A tyrosine on a strand, with two isoleucines nearby and charged residues around them, marks this site on a LytR/AlgR family response regulator transcription factor from Chryseobacterium. The binder designed against it was a nanobody.

The target, possibly one domain of the full protein: MKSSGQRHRIDFNEILYVESIKDYVNIRTENEEFIVLDTLKSMEIQLSERFVRIHKFFIVNLDKIKSIGAKKVNFPGYEIPIGESYRAGLLDRLK

The starting nanobody: QVQLQESGGGLVQPGGSLRLSCAASGFTFRINTVRWYRQAPGEEREFVAFIILSNGDTVYADSVKGRFTISRDNGKNTLYLQMNSLKPEDTAVYFCVAGVRRSRESWGQGTQVTVSS

Every structure and every gain or loss in binding below was computed, with no measurement to confirm it. Numbering is sequential along each chain, not an antibody scheme.

That tyrosine, the target's Y24, and its neighbours I21 and I35 lay against the nanobody's CDR2. CDR1 met target E33, while CDR3 paired its backbone with that of target N31.

The first variant carried G99S, R104P and E105D in CDR3. G99 had grazed target E33, R104 had held target E30 and the P76 backbone, and E105 had a salt bridge to target R28 while resting on Y78. Predicted binding was far worse, with no reliable pose. Proline cannot form arginine's salt bridge, and aspartate may have been too short.

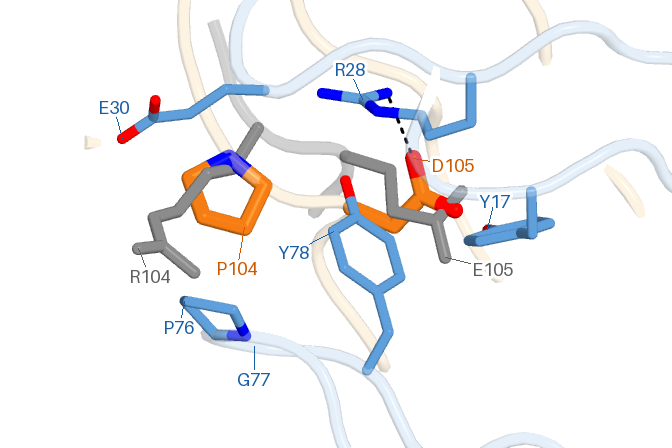
E105D and R104P near target R28, E30 and Y78, with old side chains gray, new ones orange and target residues blue. In every panel, a dashed line is a polar contact in that particular model; the text follows the consensus of the predictions, so the two can differ.

Next came F50E, R104F and E105Y, replacing the ring against target I21 and I35 and both CDR3 salt bridges. This variant was predicted to bind far worse and could not be placed with confidence. A charge beside two isoleucines was probably costly.

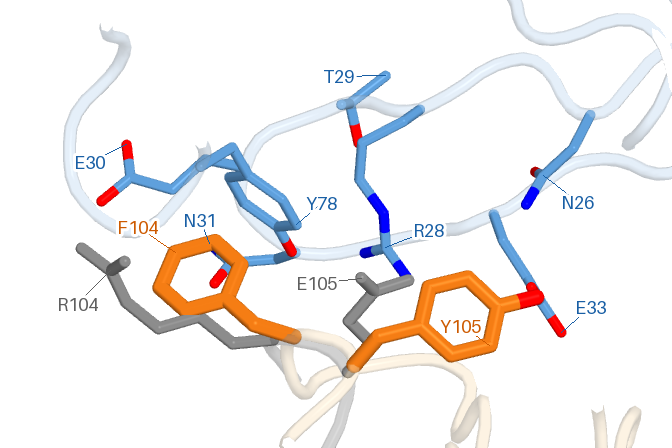
R104F and E105Y, overlaid on the earlier pose, near target R28, E30 and Y78.

R101Y, S103R and R104K altered a stretch running along target R28, E30, N31 and E32. The result was predicted to bind far worse. R103 kept the backbone bonds and K104 lay on target Y78, but the E30 salt bridge vanished, as did binder R102's hydrogen bonds. Binder E105 also came near target E33, suggesting repulsion.

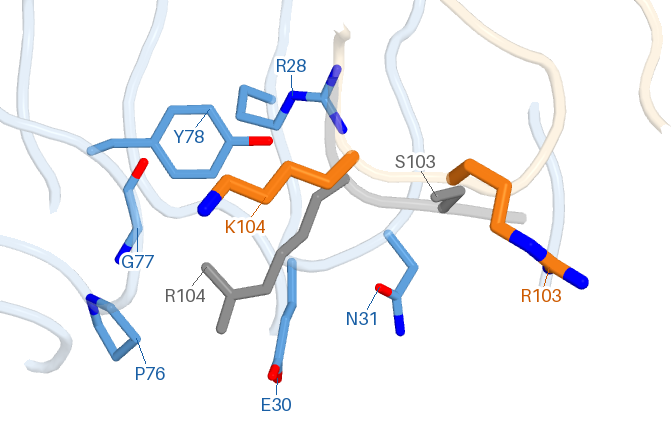
R104K and S103R near target R28, N31 and Y78.

D57Y, G99V, S103Q and E105F changed a hydrogen-bond partner of target Y24 and CDR3 residues touching target E33, N31 and R28. Modelled binding was far worse, and no dependable pose emerged to show why.

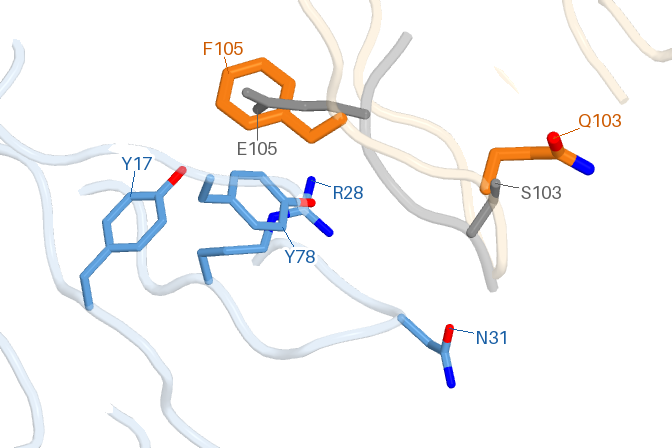
E105F and S103Q, overlaid on the earlier pose, near target R28, N31 and Y78.

F50Y and V59I, at residues covering target I21, I35, K22 and Y24, came with R101F and R104Y, beside target N31 and E30. The combination was predicted to bind far worse. Its placement was uncertain, though trading arginines for rings may have suited that acidic stretch poorly.

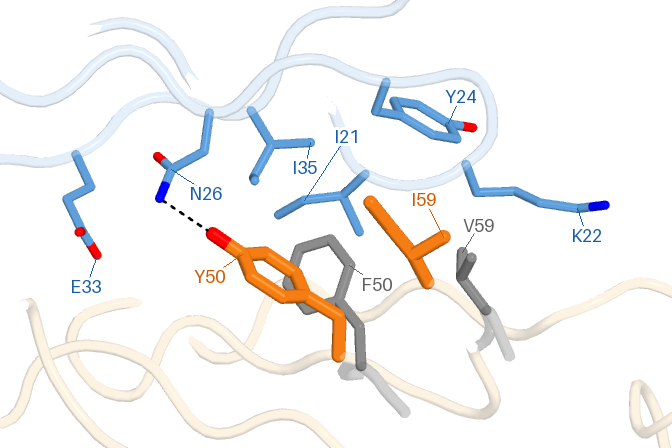
F50Y and V59I near target I21, K22, Y24 and I35.

Another variant joined T33N, where threonine had touched target E33 and I35, to F50M, D57E and V59Y over the target's Y24 patch. It was predicted to bind far worse. Y59 hydrogen-bonded to target Y24, but E57 hardly reached it, and neither N33 nor M50 covered target I35. Thinner packing may have hurt, as may binder E105's approach to target E33.

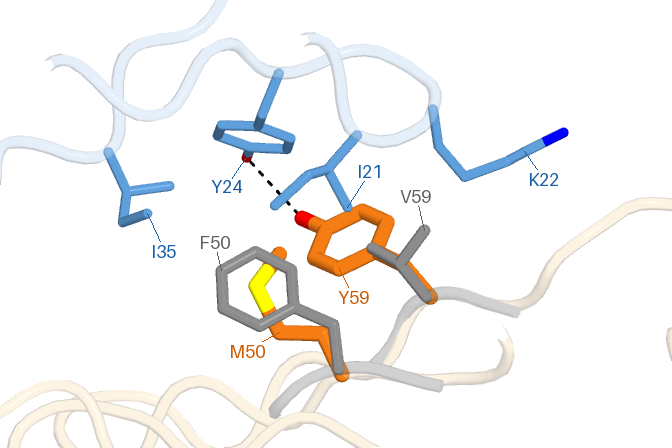
V59Y and F50M near target I21, Y24 and I35.

R102S, S103E, R104Y and E105F rewrote the segment bonded to target R28, E30, N31 and E32. Binding was predicted to be far worse, with no settled pose. Removing two positive charges and placing a glutamate near the target's own plausibly contributed.

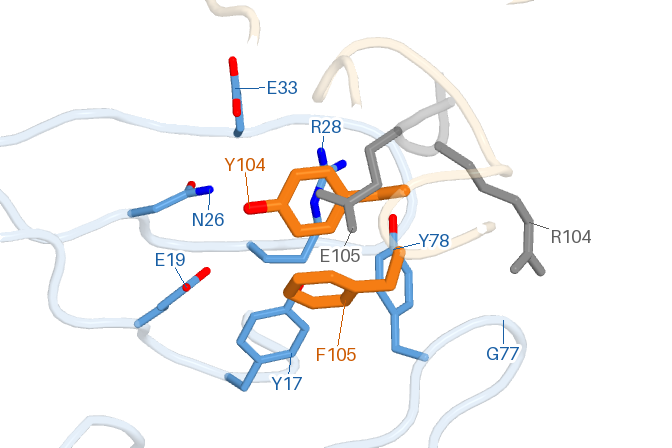
R104Y and E105F, overlaid on the earlier pose, near target R28 and Y78.

T33F and G99S, both facing target E33, were tried with S103R and E105D, both at partners of target R28. The prediction was far worse binding and no clear arrangement. Phenylalanine may have crowded threonine's space.

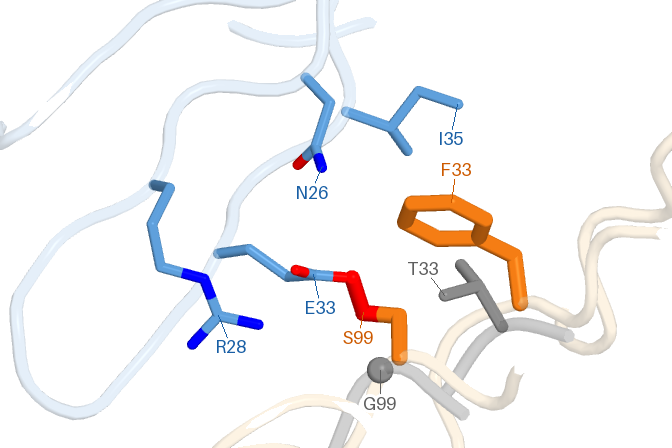
T33F and G99S near target E33 and I35.

R35K, G99L, R101P and R102W changed a salt-bridge partner of target E33 and CDR3 residues along target N31 to E33. This set was predicted to bind far worse. Without a trustworthy pose, distortion of the loop by proline or bulk was only a guess.

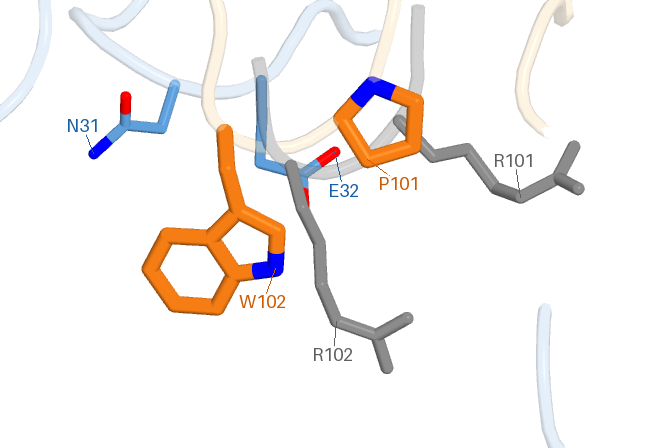
R102W and R101P, overlaid on the earlier pose, near target N31 and E32.

I52L, at a contact with target Y24, accompanied G99S, R102G and R104P along target E30 to E33. Expected binding was far worse, and the pose was unresolved. Proline at 104 may have strained the loop, though it was never tried alone.

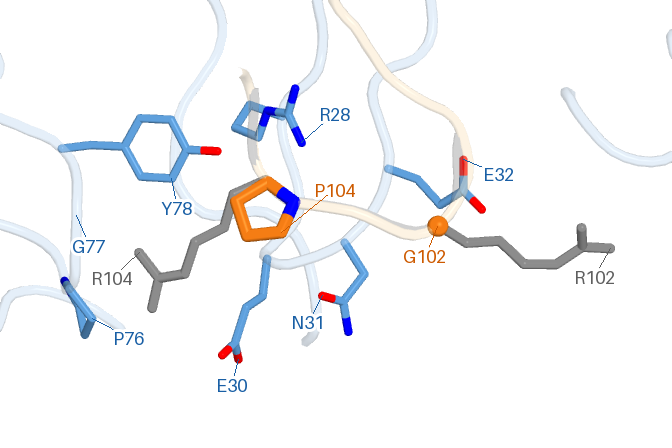
R104P and R102G, overlaid on the earlier pose, near target E30, N31 and E32.

T33Y, I52V, V59A and G99P altered two neighbours of target E33 and shortened two side chains on target Y24. The variant was predicted to bind far worse and found no convincing fit, perhaps from crowding at one spot and lost packing at the other.

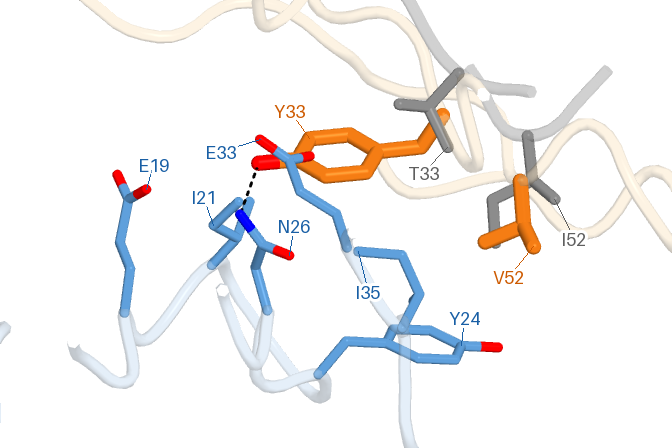
T33Y and I52V near target Y24, E33 and I35.

F50Y, R102L and S103Q changed the ring on the target's isoleucines and both backbone partners of target N31. Predicted binding came out far worse. The pose was doubtful, but a hydroxyl may have been unwelcome on that greasy patch.

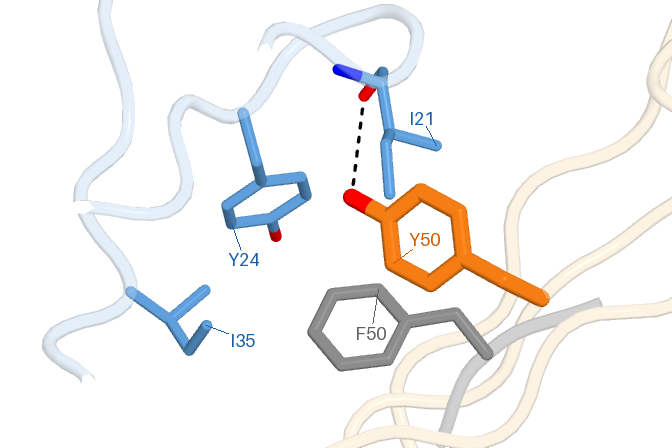
F50Y near target I21, Y24 and I35.

The starting sequence, still the best design so far, then received R35K, V59R, R102G and R104K. R35 had paired with target E33, V59 had rested on target K22 and Y24, and R102 and R104 had held target E30 to E32. This variant was predicted to bind better, and all four mutations were carried forward.

R59 kept valine's contacts and added a salt bridge to target D23. That was a plausible source of the gain, since arginine offers both a greasy stem and a charged tip, although no variant isolated it. K35 switched to target E19. G102 retained the backbone bonds, which need no side chain, and K104 exchanged target E30 for packing on Y78 while keeping its bond to P76.

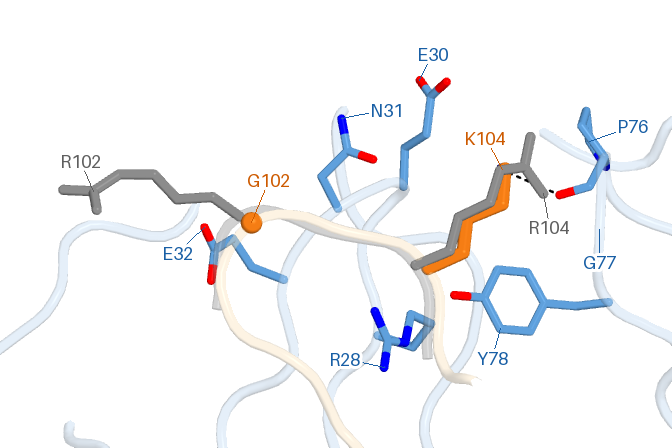
R104K and R102G near target N31, E32, P76 and Y78.

On that background came T33S, F50M and G102S. T33 had touched target E33 and I35, F50 had covered target I21, Y24 and I35, and G102 had bonded through its backbone alone. Binding was predicted to be better, making this the best design so far.

S102 added a hydrogen bond to target E32, S33 kept the one to target E33, and flexible M50 preserved the ring's contacts. Binder K35 returned from target E19 to E33 and leaned on I21, while binder Y37 settled against target E19. The extra bond and the repacking may both have helped. F50M and serine at 102 had each appeared in a losing variant, so their company probably mattered.

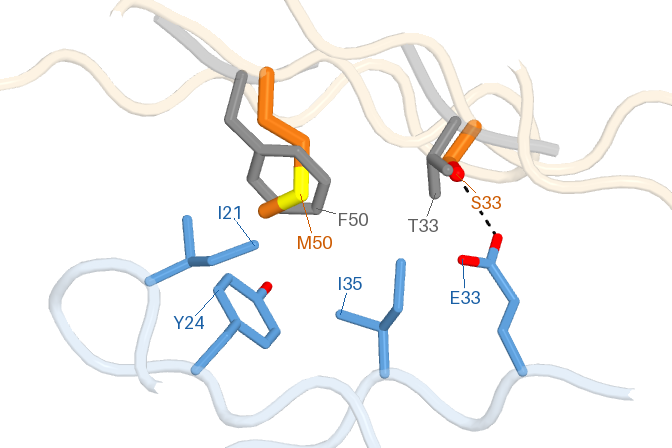
F50M and T33S near target I21, Y24, E33 and I35.

R59N, S102G and E105N replaced the side chains bonded to target D23, E32 and R28, respectively. The variant was predicted to bind worse and was set aside. N59 still lay on target K22 and Y24 but missed D23, G102 lacked serine's extra bond, and N105 held target R28 with only a hydrogen bond. A new bond from binder N32 to target E33 apparently could not repay those losses.

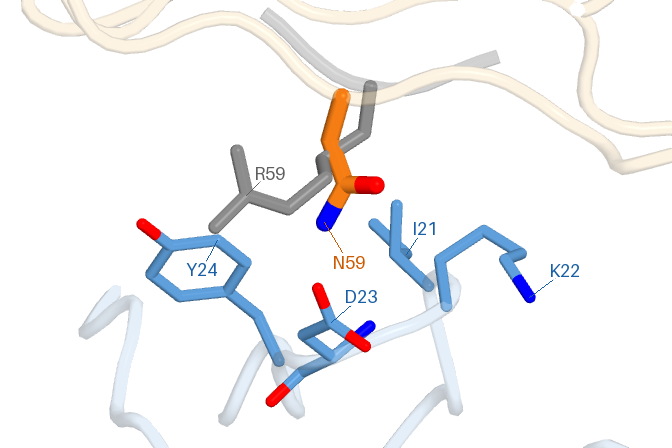
R59N near target K22, D23 and Y24.

M50N, N55L and D57Q surrounded target Y24, which M50 had pressed against, N55 had brushed and D57 had hydrogen-bonded. Predicted binding was far worse, with no reliable pose. Short, polar asparagine was probably a poor cover for the hydrophobic patch.

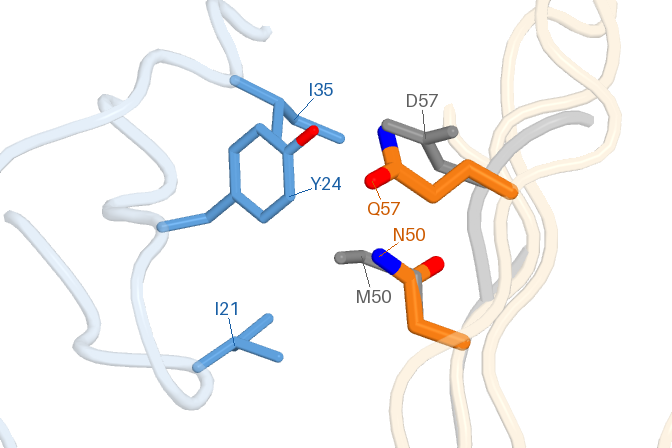
M50N and D57Q, overlaid on the earlier pose, near target I21, Y24 and I35.

The best design overall carried T33S, R35K, F50M, V59R, R102S and R104K. It had a confidently modelled interface and was predicted to bind far better than the start.

Its sequence: QVQLQESGGGLVQPGGSLRLSCAASGFTFRINSVKWYRQAPGEEREFVAMIILSNGDTRYADSVKGRFTISRDNGKNTLYLQMNSLKPEDTAVYFCVAGVRSSKESWGQGTQVTVSS

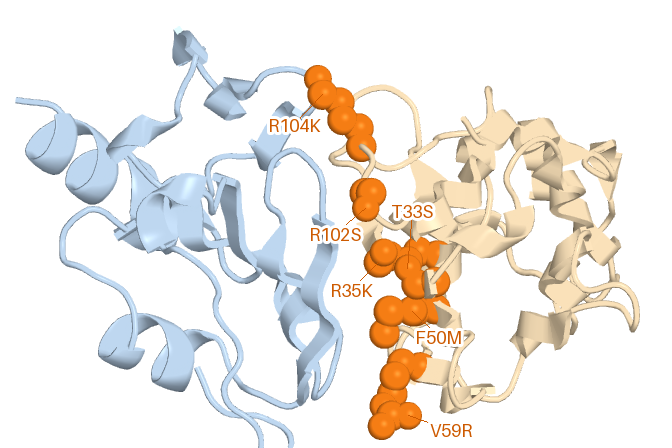
The final complex, with the target pale blue, the binder pale orange and side chains that differ from the start as orange spheres.

Against this target, the predictions favored hydrophobic side chains at binder positions 47, 50 and 52 to cover target I21, Y24 and I35, with binder D57 hydrogen-bonding to the tyrosine. Around that core they favored complementary charges: binder K35, R59, D62 and E105 opposite target E33, D23, K22 and R28, respectively. The binder's framework residues Y37 and E44 added hydrogen bonds to target E19 and H55.

Small hydroxyl side chains suited binder positions 33 and 102, facing target glutamates, and the backbone at 102 and 103 stayed paired with target N31. The predictions disfavored variants with rings at binder 33, 104 or 105, polar groups at 50, prolines in CDR3, or any replacement of E105. Because mutations always came in groups, these are patterns to steer by rather than verdicts on single residues.